# Designing a minibinder against a bacterial DUF3467 protein

The target is a bacterial protein containing a DUF3467 domain, and the sequence used here may cover only one domain of it.

Target sequence: MDGPEFQRLADIEVDQVQPEPQGFTLTGEGPDHARYRLDVHFELPLDARTRSVLGELLSHSELTISRRAPASPLDALRARRDRAHRR

The site combines two target strands, Ala34 to Phe42 and Ser61 to Arg68, with a helix running from Arg49 to His60. A 94-residue minibinder pairs its second strand with the later target strand, sets its fourth strand beside the earlier one, and lays its first helix against the target's helix.

Starting binder: MRRRFSPLVLRLEPDELIMFRFKIKNKDKRRRLIEELIEIVKDLIEKAKKERLRRALKALLKSIEESKDTGVISFAVRASDFEEGIRHKLSIEN

Structure prediction before any mutation:
Amino acid sequence: MDGPEFQRLADIEVDQVQPEPQGFTLTGEGPDHARYRLDVHFELPLDARTRSVLGELLSHSELTISRRAPASPLDALRARRDRAHRR
Amino acid sequence: MRRRFSPLVLRLEPDELIMFRFKIKNKDKRRRLIEELIEIVKDLIEKAKKERLRRALKALLKSIEESKDTGVISFAVRASDFEEGIRHKLSIEN
């Protein structure tokens, strides 16, 4: 998808997927040796087939999370602060 | 395993866009998973009650269809698309 420039936040190799009634909890390791946890909740109920397929997809995937580059200097400062607090 | 006292919670501004990219590593399962995902997302589009969710699902469907040869599914979400589901936001913790 070509669009606005995206700033990479994390590359996560997912190694655990915990199904939940309306979503998933994923965990994995990023390139900075940190553990990342992604809680996903769907507005719609998921039937068993959908949960199985999504779980399988997530278990066999490398996940990259990116955000649109800040539109203003204030947004850039906020993003830098958030990265600093990860430490 | 290491725990941190203050896990990172990704907070979004209403108009902020977050992209998720899934690269399907298992080549043997790639086509089947993509075919099943297409069917599932079409069903979810039909059942979605909110236009914001339906619009996001349609964008996801297009990305899944484009991923048939690459095995890479990517889609973007905007915080305003999940306004009522904010307690259900995607979060990333250390």

All structures here are models, and every effect on binding is computed rather than measured. Each trial makes substitutions in the current lead, initially the starting binder, and they carry forward only where stated.

## The helix face and strand edges

Trial 1 combines K29Q, E36D and I73L, for a large predicted loss. Binder Gln29 reduces a salt bridge with target Glu56 to a hydrogen bond. The shorter Asp36 still pairs with target Arg49 but no longer rests on Val53, and Leu73 gives up a marginal contact with target Leu57. Thinner cover over the target's helix may be responsible.

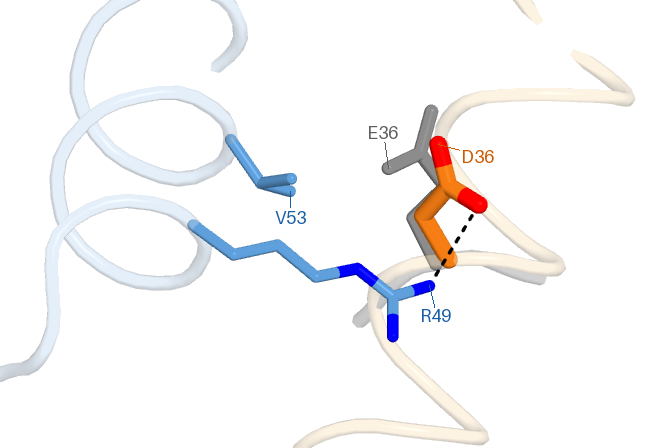
Binder E36D beside target Arg49 and Val53, with the old side chain gray, the new one orange and target residues blue, as in all close-ups. Only one of the repeated predictions is pictured each time, with dashes for its possible hydrogen bonds; a bond that most other predictions lack is treated as absent in the text.

Trial 2, with E16D, I40V and E93L, ranks about level. Binder Asp16 forms a salt bridge with target Arg67, Val40 keeps the contacts with target Thr50 and Val53, and Leu93 gains a backbone hydrogen bond to target Arg35. The pose shifts, however, and binder Leu17 leaves target Arg68, so gains and losses may cancel.

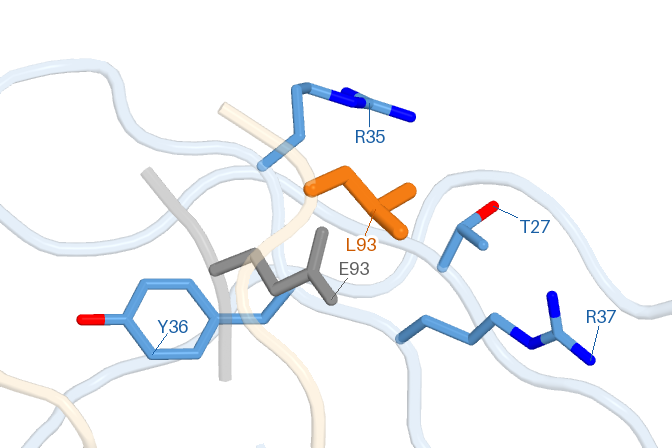
E93L near target Arg35, Tyr36 and Arg37, with the old binder overlaid on the new pose.

In trial 3, I18Y and K25M make a poorer predicted binder. The larger Tyr18 reaches target Leu9 as well as Arg67, and Met25 adds target Ser61 to its contact with His60. Meanwhile binder Phe20 loses target Leu63, suggesting that the added surface comes at the expense of hydrophobic packing.

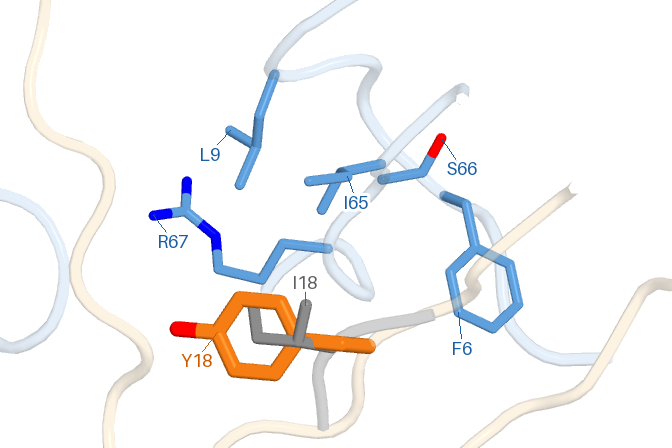
I18Y among target Phe6, Leu9, Ile65, Ser66 and Arg67.

Trial 4 pairs K29N with I92L and leaves the ranking essentially unchanged. The pose shifts, binder Leu92 loses target Tyr36, and Asn29 hydrogen-bonds to target Glu56 in place of the salt bridge. That bridge therefore looks dispensable, which points toward E36D or I73L as the trouble in trial 1.

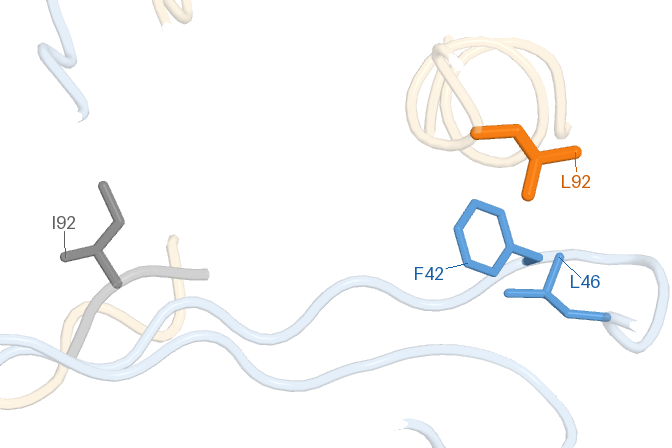
I92L with target Phe42 and Leu46, the old binder overlaid on the new pose.

L17E and I40F, in trial 5, are computed to be roughly neutral. Binder Glu17 trades packing against target Phe6 and Arg68 for a salt bridge to Arg68, keeping its backbone bond. The bulky Phe40 reaches target Leu46 but leaves Val53, as does binder Leu37.

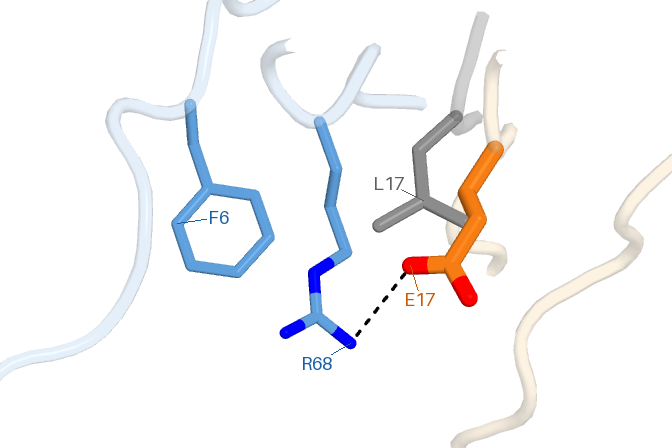
L17E beside target Phe6 and Arg68.

## The fourth strand and its surroundings

Trial 6 brings N26I, K47R and S91Y, a predicted gain, and all three carry forward. Binder Ser91 only grazed target Arg37, whereas Tyr91 lies against it and forms a backbone hydrogen bond with it. An aromatic ring suits arginine's long, flat-ended side chain. Binder Ile26 also finds hydrophobic contact with target Leu57, and Arg47 brushes target Leu44 and Pro45, so the credit cannot be assigned to one substitution.

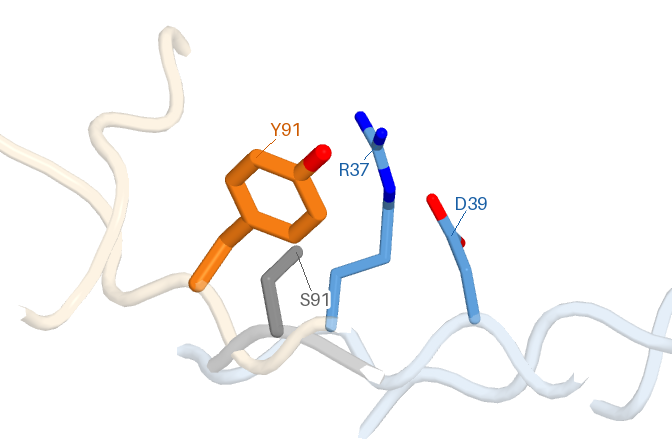
S91Y near target Arg37 and Asp39, with the old binder overlaid on the new pose.

With I40V, L53F and H88M, trial 7 ranks higher and becomes the current lead. Binder His88 touched target Leu38, and the flexible, nonpolar Met88 covers both Leu38 and Val40, a plausible source of the gain. The binder's own Val40 keeps target Thr50 and Val53 but releases Arg49, while Phe53 loosens the contact with target Leu44. Binder Ile26 also leaves target Leu57, which binder Leu37 now touches.

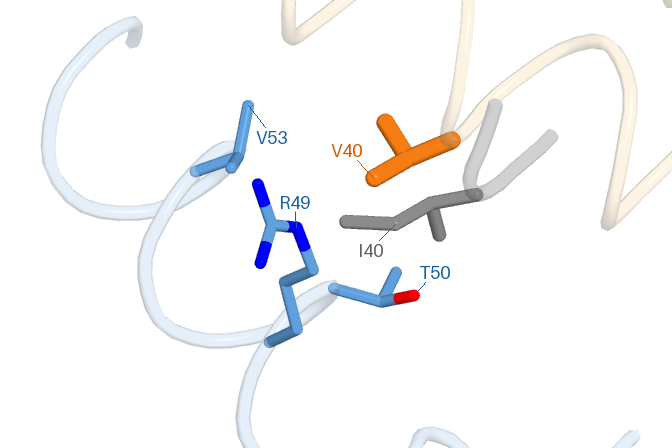
I40V against target Arg49, Thr50 and Val53.

Trial 8 introduces E16H, L33V and L90V with no appreciable change in rank. Binder His16 replaces the salt bridge to target Arg67 with packing along Arg67 to Ala69. The smaller Val33 loses target Glu56, and Val90 moves from target Tyr36 and Leu38 to Ile65. Binder Phe20 picks up target Leu38, perhaps compensating.

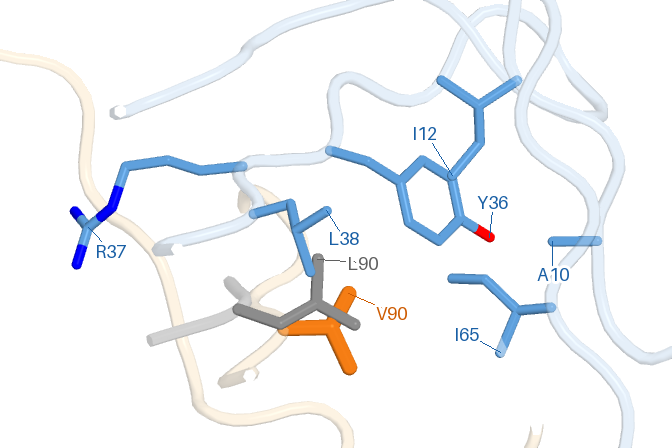
L90V among target Ala10, Ile12, Tyr36, Arg37, Leu38 and Ile65.

The combination of I18L, F20Y and M88D in trial 9 ranks lower. Binder Leu18 gains target Arg67, and Tyr20 stays on target Ile65. Asp88 retains methionine's neighbors, target Leu38 and Val40, but puts a charge against them. Shielding that carboxylate from water is probably costly, and the hydroxyl of Tyr20 may pose a similar problem.

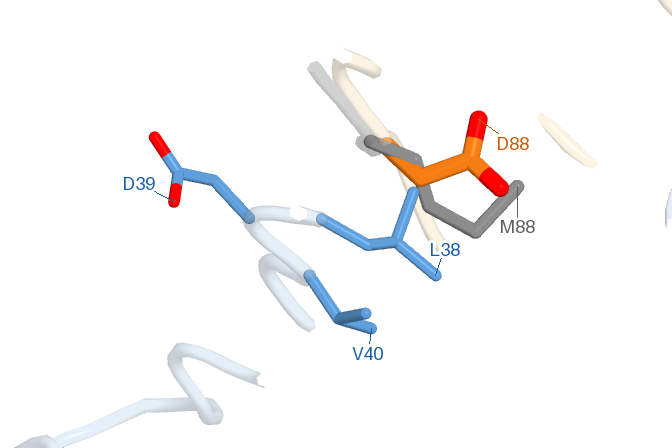
M88D beside target Leu38, Asp39 and Val40.

## The second strand and its flanking loops

Trial 10, comprising F5M, E16Q and K50F, is computed to be unfavorable. The neutral Gln16 cannot keep glutamate's salt bridge to target Arg67. Binder position 5 remains in faint contact with target Arg37, and position 50 stays clear of the target. Since trial 8 gave up the same bridge without penalty, these contacts explain the result only in part.

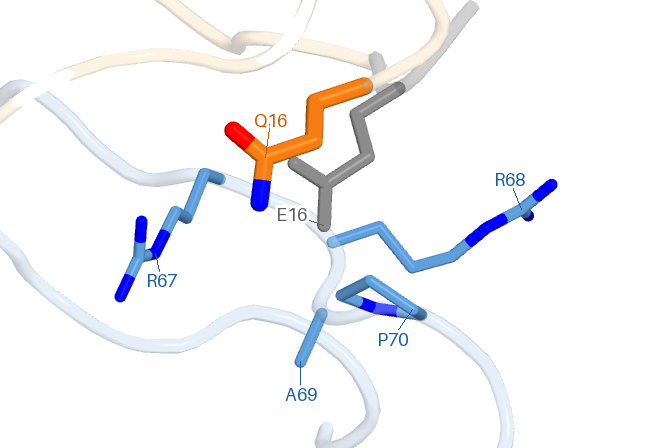
E16Q near target Arg67, Arg68, Ala69 and Pro70.

Trial 11 makes L17Y, K25S and F53I and ranks far worse. Binder Tyr17 keeps leucine's contacts with target Arg68, and Ile53 settles against target Leu44. The short Ser25 hydrogen-bonds to the backbone of target His60, but loses lysine's salt bridge to target Glu13 and its packing on His60 and Ser61. That is the clearest local loss, though it is not tested alone.

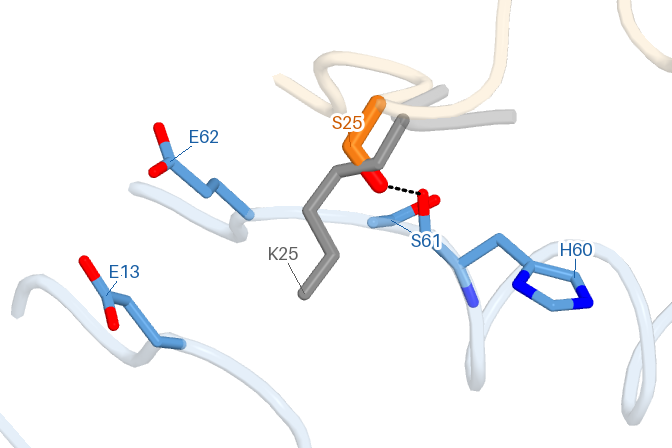
K25S with target Glu13, His60, Ser61 and Glu62.

L17R, E84I and K89R give a predicted loss in trial 12. Binder Arg17 and Arg89 keep their backbone bonds to target Arg68 and Asp39, while Ile84 loses a slight contact with target Glu43. Arg17 now lies against target Arg67 and Arg68, where like charges may repel. The salt bridges from binder Glu16 and Lys25 also disappear.

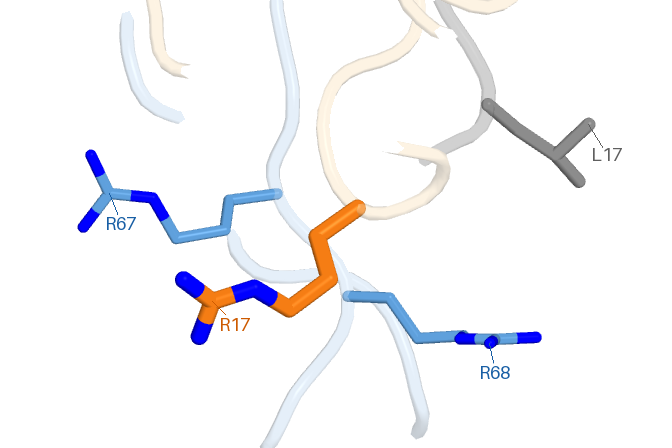
L17R beside target Arg67 and Arg68, with the old binder overlaid on the new pose.

Trial 13, with M19L and S63A, yields a better predicted binder, and both substitutions are kept. Like methionine, binder Leu19 sits on target Phe6 and bonds to the backbone of Ser66. Binder position 63 stays off the target, and binder Val40 regains target Arg49. The contacts reveal little, although alanine's helix preference might steady the binder's second helix.

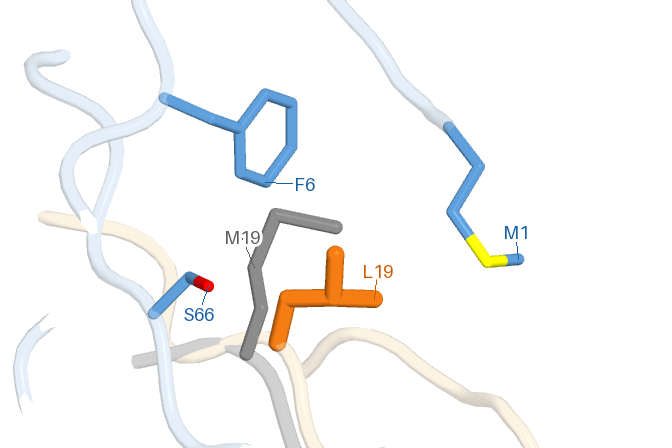
M19L near target Met1, Phe6 and Ser66.

In trial 14, F5L, E16D and K89A leave predicted binding much as it was. Binder Leu5 gains target Arg37, and Asp16 preserves the salt bridge to target Arg67. Ala89 still bonds to the backbone of target Asp39, an interaction that needs no long side chain.

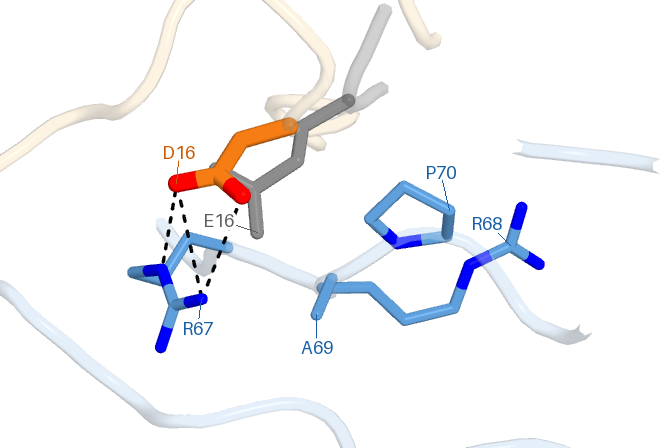
E16D near target Arg67, Arg68, Ala69 and Pro70.

## The first helix and the paired strands

Trial 15 applies I26L, E39P and V40I and ranks alongside the current lead. Binder Leu26 stays on target His60, and Ile40 keeps target Thr50 and Val53 but not Arg49. Pro39 removes a salt bridge to target Arg49, while binder Leu37 gains target Leu54. Proline usually disrupts helices, so its apparent tolerance here deserves caution.

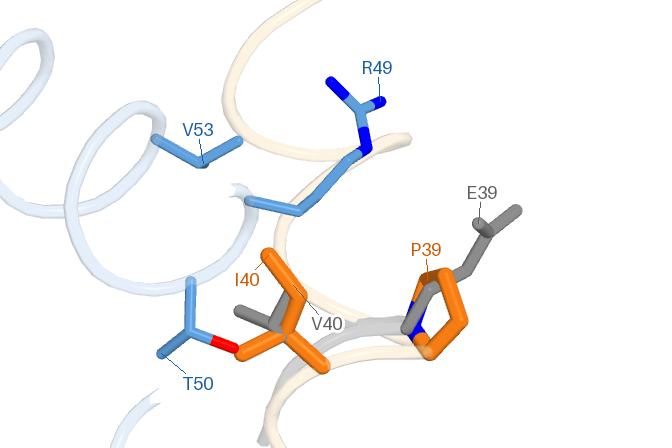
V40I and E39P facing target Arg49, Thr50 and Val53.

L17E, K23R and I92L make little difference to the ranking in trial 16. Binder Glu17 and Arg23 add salt bridges to target Arg68 and Glu62, while Leu92 keeps target Tyr36 but loses Ala34. Charge pairs may bring little net benefit when water competes for both partners.

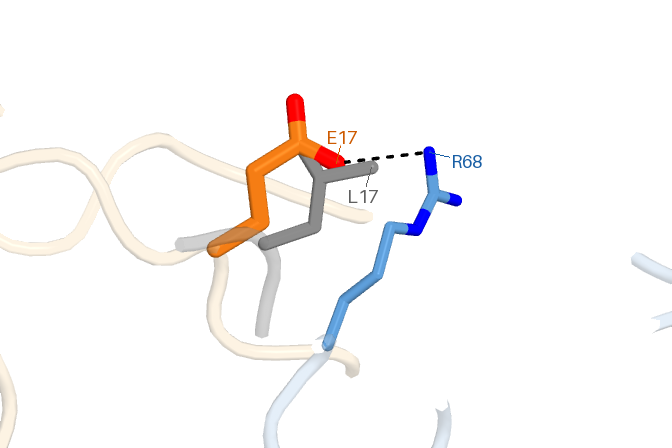
L17E beside target Arg68.

Trial 17 combines K23L, L37H and Y91T, producing a much poorer predicted binder. Binder Leu23 and Thr91 keep their backbone bonds to target Glu62 and Arg37, but Thr91 loses the ring's packing on Arg37. The polar His37 leaves target Val53 and lies against target Leu54 and Leu57. Both the lost ring and the polar group in a hydrophobic patch are plausible causes.

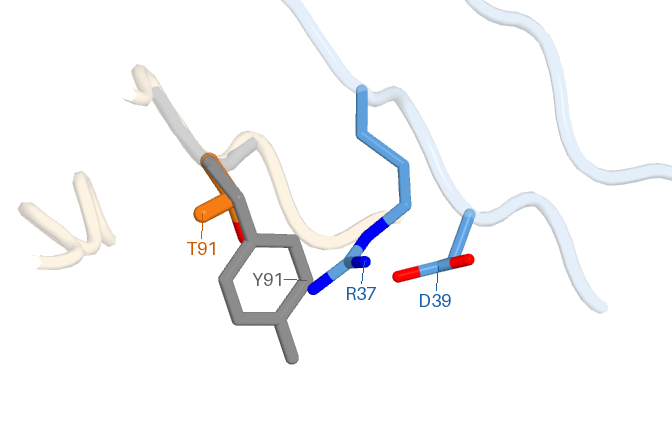
Y91T near target Arg37 and Asp39.

Trial 18 repeats K23R and I92L without L17E, and again ranks about the same. Binder Arg23 adds packing and a salt bridge with target Glu62, and Leu92 again loses target Ala34. Comparison with trial 16 suggests that L17E itself is close to neutral.

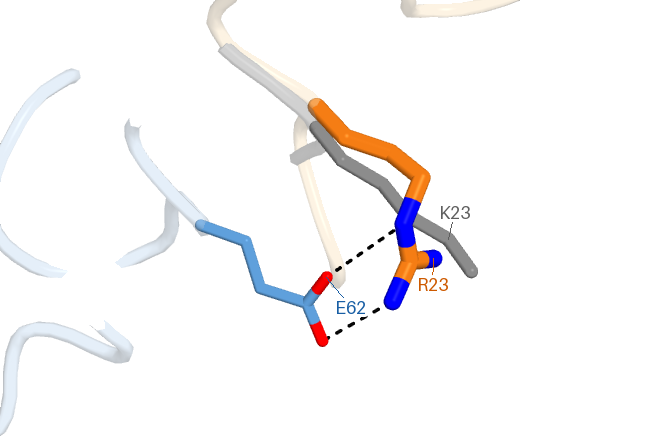
K23R beside target Glu62.

## What the target wants from a binder

The best design comes from trial 13 and carries N26I, K47R, S91Y, I40V, L53F, H88M, M19L and S63A. It ranks far higher than the start, and its interface is confidently predicted.

Final binder: MRRRFSPLVLRLEPDELILFRFKIKIKDKRRRLIEELIEVVKDLIERAKKERFRRALKALLKAIEESKDTGVISFAVRASDFEEGIRMKLYIEN

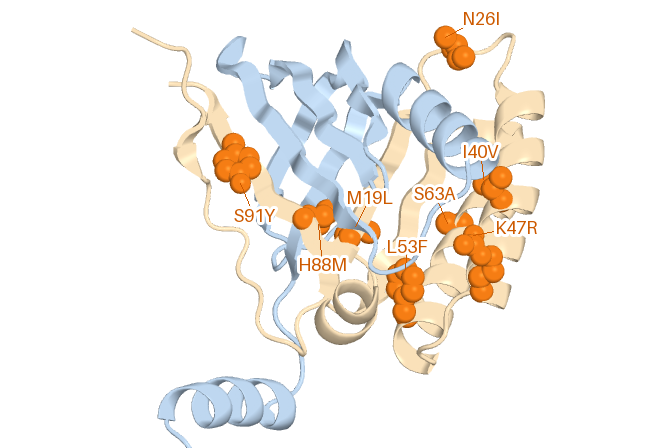
The final complex, with the target pale blue, the binder pale orange and side chains that differ from the start as orange spheres.

The predictions favor a binder that pairs with both target strands. The odd-numbered binder positions from 17 to 25 bond to the target backbone from Arg68 to His60, and those from 85 to 93 do the same from Glu43 to Arg35.

Between these edges, the models favor nonpolar side chains: binder Phe20, Phe22 and Ile24 against target Ile65, Leu63, Leu58 and Leu57, and binder Met88 and Leu90 against target Leu38. On the helix, binder Leu37 and a hydrophobic residue at 40 cover target Val53. Around the rim, the best design places Leu19 on target Phe6, Tyr91 on target Arg37, Lys25 along target His60 and an acid at 16 near target Arg67. Extra salt bridges at binder positions 17 and 23 bring no predicted advantage.

The predictions argue against polar or charged groups at binder positions 20, 37 and 88, a positive charge at 17, and shorter side chains at 25, 36 and 91. Each of these warnings is an inference from substitutions made in combination.